# Sequence changes in a minibinder against Centrin-3

The starting design was an 85-residue minibinder whose two helices, joined by an acidic loop, both lay against the EF-hand protein Centrin-3.

Target sequence: LSESELVVDKTKRKKRRELSEEQKQEIKDAFELFDTDKDHAIDYHELKVAMRALGFDVKKADVLKILKDYDREATGKITFEDFNEVVTDWILERDPHEEILKAFKLFDDDDSGKISLRNLRRVARELGENMSDEELRAMIEEFDKDGDGEINQEEFIAIMTGDI

Starting design: NISKSKKKEIKKLYKYIDILENLLDLPEFFFEELIEEEDDDDDDDDDDDDDDEIIERIRVYKFFIKWLKKLIKGIKKKLEKLISQ

This is the structural model for those sequences.
Amino acid sequence: LSESELVVDKTKRKKRRELSEEQKQEIKDAFELFDTDKDHAIDYHELKVAMRALGFDVKKADVLKILKDYDREATGKITFEDFNEVVTDWILERDPHEEILKAFKLFDDDDSGKISLRNLRRVARELGENMSDEELRAMIEEFDKDGDGEINQEEFIAIMTGDI
Amino acid sequence: NISKSKKKEIKKLYKYIDILENLLDLPEFFFEELIEEEDDDDDDDDDDDDDDEIIERIRVYKFFIKWLKKLIKGIKKKLEKLISQ
């Protein structure tokens, strides 16, 4: 199993990330939720839904490829062990910058390239958290070094990645 | 009809939790690398200006993480309420 790491400096603690126990349990829960026959295998439709429940925007071609790669006996199903392996690989192959951008776009729902107080207020209200305007403004002020009252995308990425 | 609307909202909340928790998992990894690089770099070039900038970025990051955890906690409360109905 080859893994393309940023810098091949093994003395610098560049180890492959491991899934948290919560992530491992989420994979197990998703599989068991859709293993309706309780035979420790799920078919194409169950696999598609299980992966979508885990937050992967899988397409038909993706799911068919997974089945091709792992369903060697042509049963039409994938076992938990194989499901766990493929999902684990997909999680570990996620691009941290893409994940940060996904989160930024969750807040920047009007695609302005900046997170405003209005954006934060909408997200907090939509997601059921009653954060005060003072709390939301404090969040913006911590990020907003140029004083325009909004968090731009570069500021957000820099904080989350540690890139200077 | 209730189940359909509630199911849609539950899916949305799960997706948001996944996005935000994935974001929460990343910073510990990145900041560990950043801190190690600073410990190794003992040069005289620009004094403590770089140190002040990094310390400030760590402070902002920690503030944001605390804020994110609060937001995620709220989402999970809403999700529990919806599921238990």

On binder helix 1, Y16, I19, L20 and L23 covered a nonpolar surface that included target A103, L106 and F107. On helix 2, V60, F64, W67 and L71 met a patch rich in methionine and phenylalanine. All structures and binding effects described here were predicted by computation, not measured. Each design was made from, and compared with, the best one so far, termed the reference.

## 1. E56W/F63L/K78L

The E56W/F63L/K78L changes greatly reduced predicted affinity. In the reference, E56 formed a salt bridge with target K145, F63 rested against target A138, M139 and E142, and K78 hydrogen-bonded to the backbone of target E126. The variant could not be placed reliably, so its contacts offered no explanation. The starting design remained the reference.

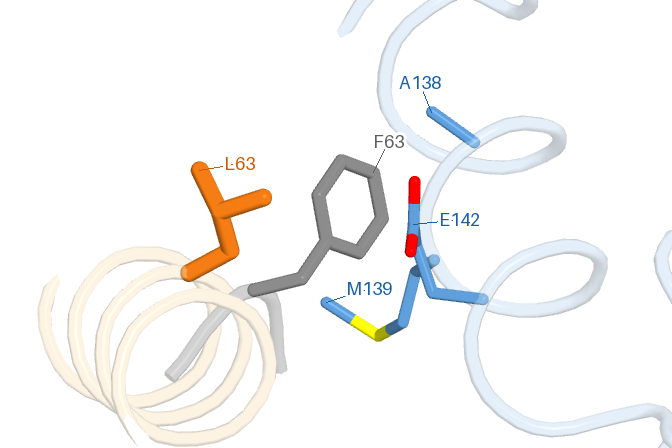
F63L beside target A138, M139 and E142, with the old side chain gray, the new one orange and target residues blue. The close-ups each come from a single predicted structure, whose polar contacts are dashed; some don't hold up in repeat predictions, and the text doesn't count them.

## 2. I75A

With I75A, computed affinity improved over the reference. Alanine kept isoleucine's contact with target L127 and added a hydrogen bond between the two backbones, while binder L71 gained contact with target A124. The smaller side chain probably let this end of helix 2 settle closer to the target. I75A was carried forward.

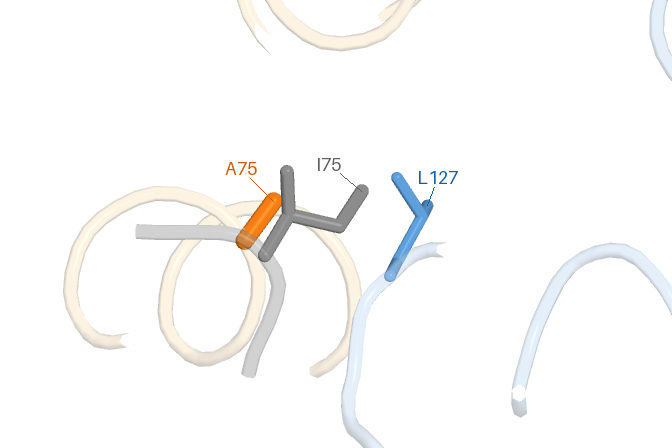
I75A beside target L127, with the old binder laid onto the new pose.

## 3. Y14M/D18V/W67F

Modeling suggested that, upon Y14M/D18V/W67F, the binder gained affinity. On helix 1, M14 reached target A30, whereas tyrosine had lacked a stable partner, and V18 met target L54, whereas aspartate had only grazed target G55. F67 occupied the same hydrophobic pocket as tryptophan. Added nonpolar contact may have helped, although no change was isolated. All three entered the reference.

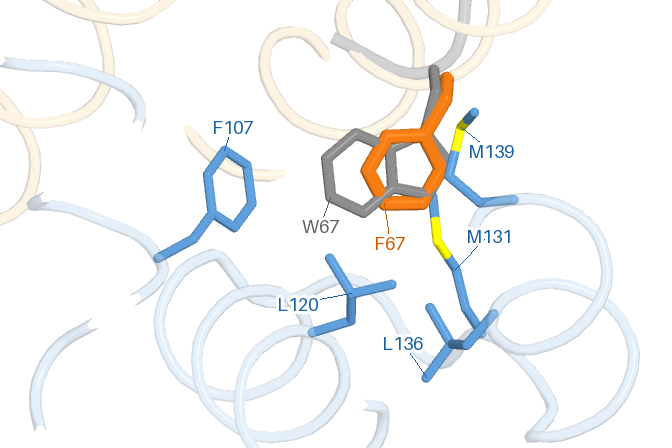
W67F among target F107, L120, M131, L136 and M139, with the old binder laid onto the new pose.

## 4. E21S/N22Q/K70E

Taken as a set, E21S/N22Q/K70E appeared to strongly disfavor binding in the model. S21 removed a negative charge near target E22 and E26. Q22 kept the hydrogen bond to target R94 but lost that to target E99, and charge reversal at position 70 broke the salt bridge with target E135. These losses may have outweighed any relief of repulsion. The reference was unchanged.

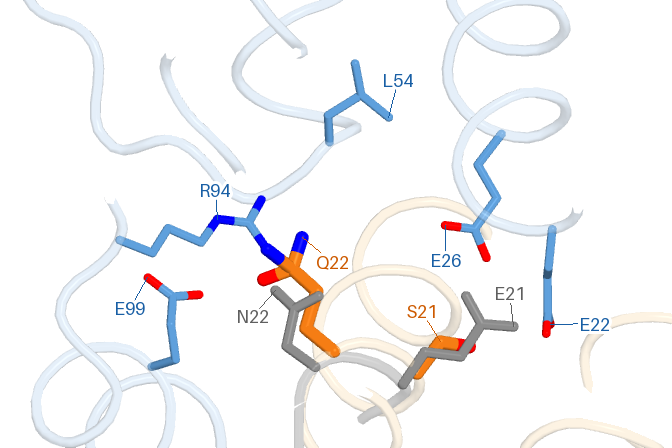
N22Q and E21S near target E22, E26, R94 and E99.

## 5. Y16I/E21K/R57Y

The Y16I/E21K/R57Y changes were about neutral for predicted affinity. K21 replaced like-charge proximity with salt bridges to target E22 and E26, and Y57 added hydrogen bonds to the backbone of target I159 and G162. I16 stayed against target L106 and L127 but lacked tyrosine's hydrogen bond to target E126. Gains and losses may have cancelled, and the changes were not kept.

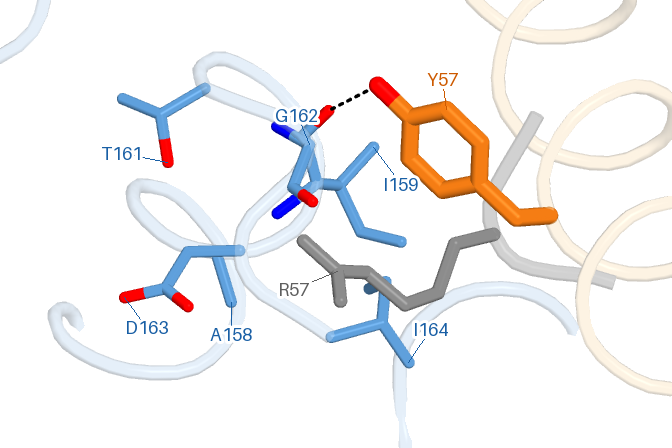
R57Y beside target I159, G162, D163 and I164.

## 6. L13K/F31Y/E53M

With L13K/F31Y/E53M, computed affinity diminished versus the reference. K13 exchanged leucine's packing against target L127 for a hydrogen bond to the backbone of target E126. Y31 lost phenylalanine's contacts with target M160, T161 and G162, while position 53 had little contact in either form. Reduced nonpolar packing was a plausible cause, and the design was set aside.

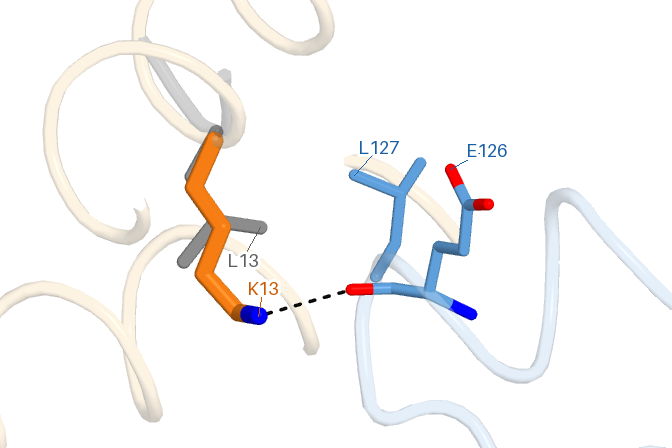
L13K beside target E126 and L127.

## 7. M14F/A75M/K76R

Modeling suggested that the binder lost affinity upon M14F/A75M/K76R. F14 spread beyond target A30 to neighbors including A53 and L54, and the salt bridge from position 76 moved from target E22 to E26. M75 still touched target L127 but lost the backbone hydrogen bond, and binder L71 drew away from that leucine. Bulk at position 75 may have contributed. The reference stood.

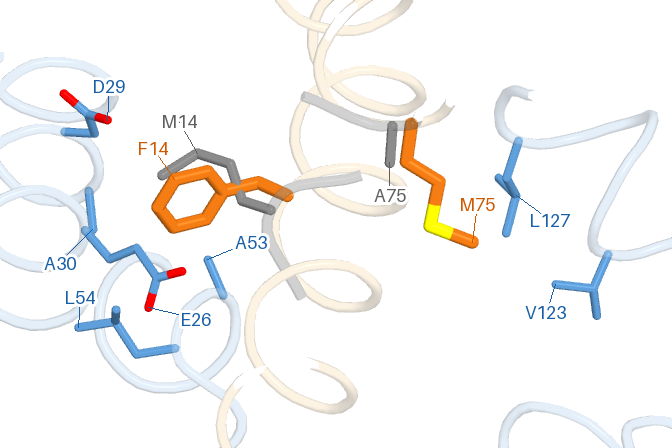
M14F and A75M with target E26, D29, A30, A53, L54 and L127.

## 8. L23F

Taken on its own, L23F appeared binding-neutral in the model. Phenylalanine preserved leucine's contacts with target I100, A103 and M160 and also reached target F156, while binder N22 lost its hydrogen bond to target E99. This site seemed to accept a larger hydrophobic group without rewarding it. L23 was retained.

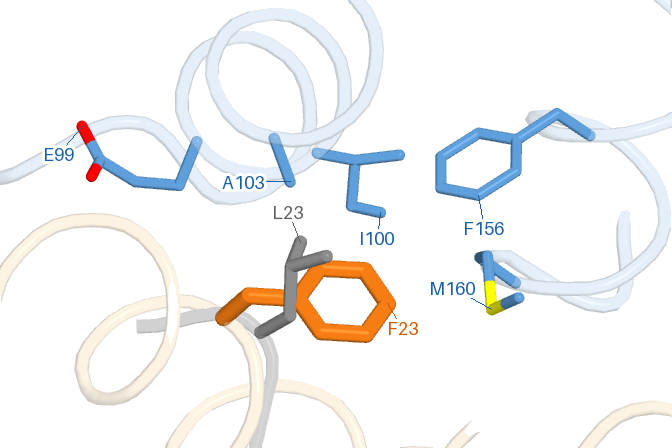
L23F among target I100, A103, F156 and M160.

## 9. K15L/F29W/F64R

The K15L/F29W/F64R changes sharply reduced predicted affinity, and no dependable bound arrangement emerged. Previously, K15 had shared a backbone hydrogen bond with target A53, F29 had touched target P96, and F64 had sat among target M139, F143, F156 and M160. Placing a charge in that nonpolar cluster was the likeliest cause, though it was not tested alone. The changes were discarded.

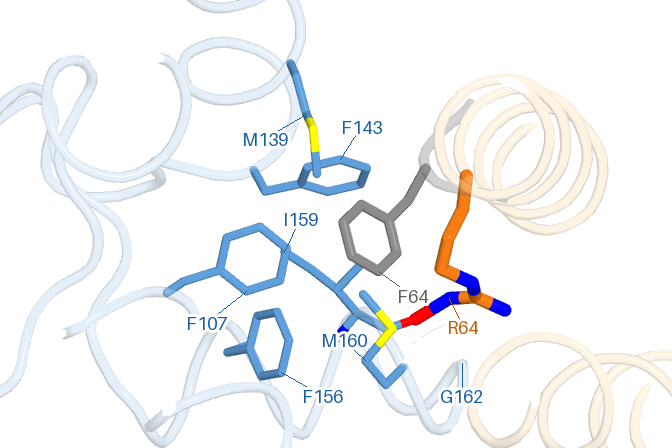
F64R with target M139, F143, F156 and M160.

## 10. L20I/R59E/F67R

With L20I/R59E/F67R, computed affinity fell far below that of the reference. I20 lost contact with target F107, and E59 gave up arginine's salt bridge with target E142. R67 still touched target M131 and M139 but no longer F107, L120 or L136. Poorer filling of the hydrophobic pocket and the broken charge pair could both have contributed. None of the changes was kept.

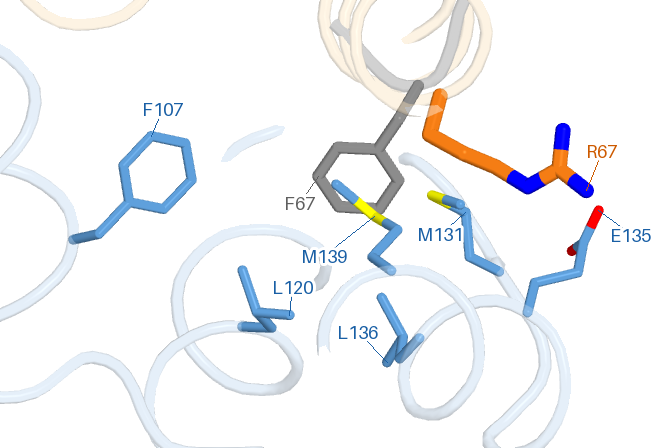
F67R with target F107, L120, M131, L136 and M139.

## 11. F63I

Modeling suggested that, upon F63I, the binder roughly retained its affinity. Isoleucine remained against target E142 but lacked the ring's contacts with target A138 and M139. Those contacts therefore seemed dispensable, perhaps because binder F64 and F67 also covered that methionine. The reference kept F63.

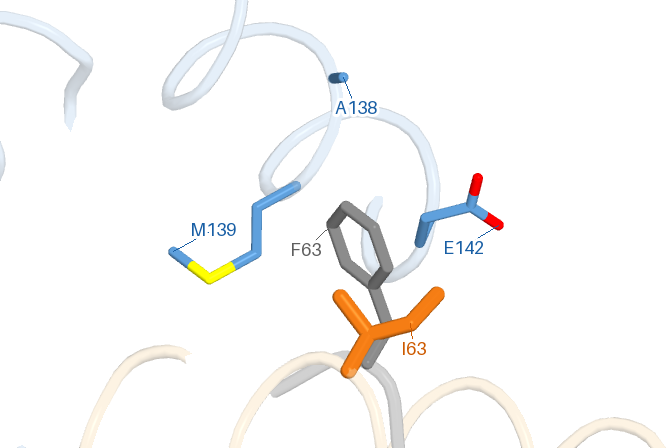
F63I beside target A138, M139 and E142.

## 12. I2Y/F30N/L71G

Taken together, I2Y/F30N/L71G was predicted to strongly disfavor binding. Y2 made firmer contact with target L33, but N30 lost phenylalanine's contact with target T161. L71 had spanned target F107, A124, L127, E129 and M131, whereas glycine only brushed target L127 and E129. Glycine probably left a cavity and may have loosened helix 2, although its effect was not isolated. The design was dropped.

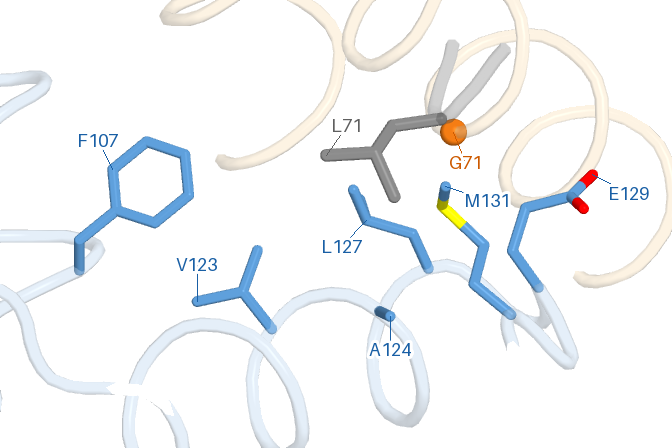
L71G with target F107, A124, L127, E129 and M131.

## 13. A75I

The A75I substitution reduced predicted affinity. Restoring isoleucine removed the backbone hydrogen bond with target L127 and cost binder L71 its contacts with target A124 and L127. This mirrored design 2 and suggested that a larger side chain here disturbed neighboring packing. A75 stayed in the reference.

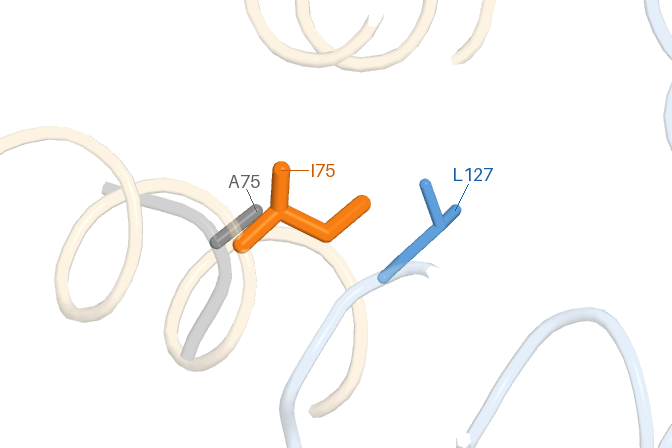
A75I beside target L127.

## 14. Y16H/Y61L/K78W

With Y16H/Y61L/K78W, computed affinity stayed near that of the reference. H16 still lay against target L106 and L127, and L61 against target I159 and M160. Positions 16 and 78 both lost their hydrogen bonds to target E126. Those bonds may have mattered little, or been offset by a new salt bridge from binder K15 to target D57. The changes were not adopted.

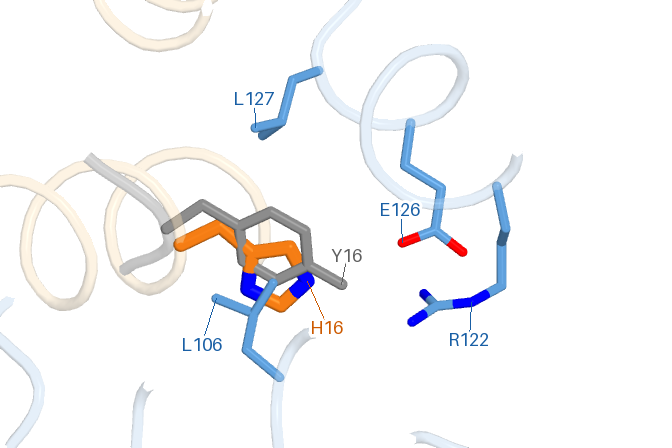
Y16H near target L106, R122, E126 and L127.

## 15. I19V/N22I/D25H

Modeling indicated a loss of affinity upon I19V/N22I/D25H. V19 preserved the contacts with target K102, A103 and L106. I22 lay against target R94 and E99 but could not reproduce asparagine's hydrogen bonds, and H25 lost aspartate's bond to target Q23. This polar edge of the site seemed to prefer hydrogen-bonding partners. The reference was unchanged.

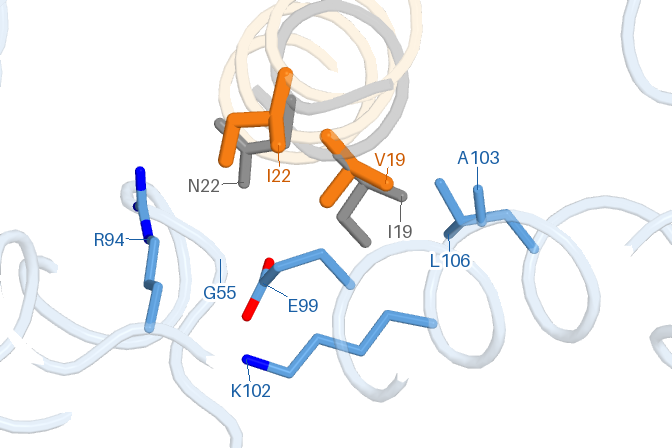
I19V and N22I with target R94, E99, K102, A103 and L106.

## 16. A75V

On its own, A75V appeared to strongly disfavor binding in the model. Valine kept both the packing and the backbone hydrogen bond with target L127. The result fitted a preference for alanine, but the contacts explained neither the loss nor why it exceeded that with the larger isoleucine. A75 was retained.

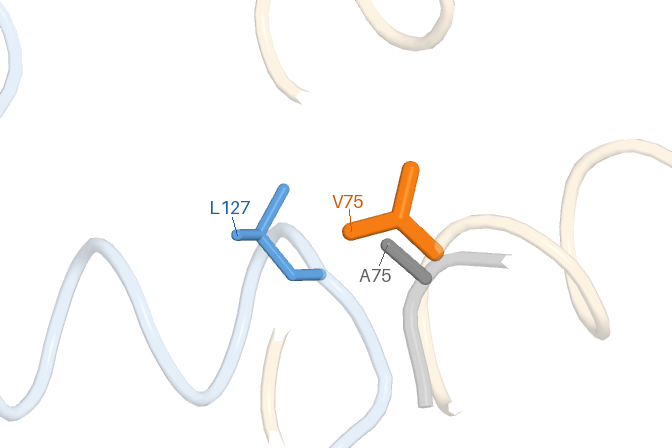
A75V beside target L127.

## 17. K15E/D40E/R57Y

The K15E/D40E/R57Y changes enhanced predicted affinity. E15 kept the backbone hydrogen bond with target A53 and now also packed against it. Y57 added a hydrogen bond to the backbone of target I159 and lost contact with target D163. Loop position 40 had no stable partner before or after. R57Y had also appeared in the neutral design 5, and no single change could be credited. All three were carried forward.

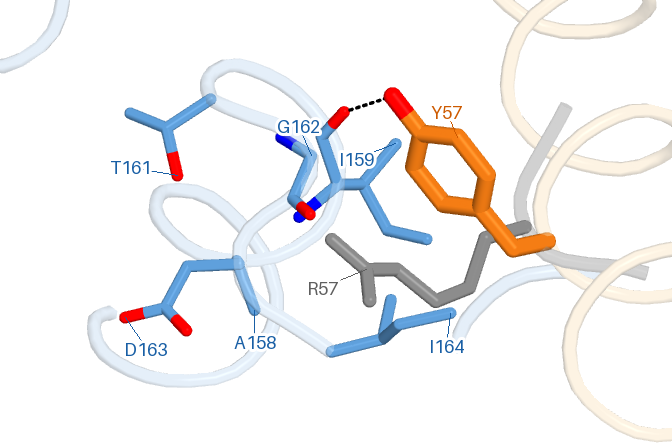
R57Y with target I159, G162, D163 and I164.

## Best design and target preferences

Design 17 was the best overall. It carried Y14M/K15E/D18V/D40E/R57Y/W67F/I75A and was predicted to bind far better than the starting design.

Final sequence: NISKSKKKEIKKLMEYIVILENLLDLPEFFFEELIEEEDEDDDDDDDDDDDDEIIEYIRVYKFFIKFLKKLIKGAKKKLEKLISQ

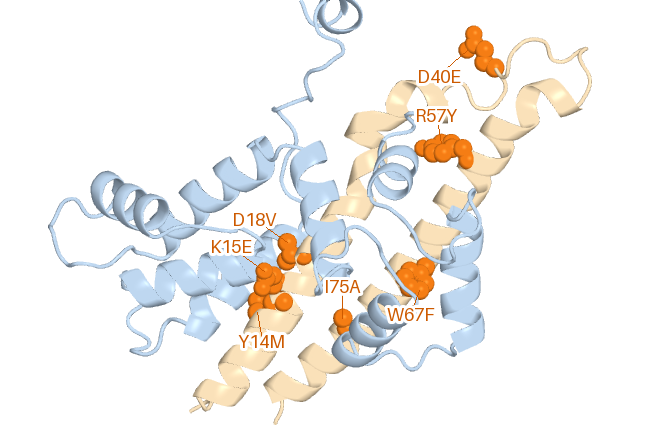
The whole final complex, with the target pale blue, the binder pale orange and side chains that differ from the start as orange spheres.

The predictions favored a hydrophobic core on helix 2, with F64 against target F143 and F156, F67 in the pocket around target L120 and M131, and L71 between target F107 and L127. Helix 1 extended this surface through L13, Y16, I19, L20 and L23. Nonpolar residues at positions 14 and 18, glutamate at 15 and tyrosine at 57 were favored only as parts of combinations. The clearest single preference was for alanine at position 75, while position 23 tolerated phenylalanine and position 63 isoleucine.

Around the core, the predictions appeared to favor a hydrogen-bonding asparagine at position 22 and positive charges at 59 and 70, facing target E142 and E135. They argued against enlarging position 75 and, on the less direct evidence of combined changes, against arginine at 64 or 67, glycine at 71, and acidic residues at 59 or 70.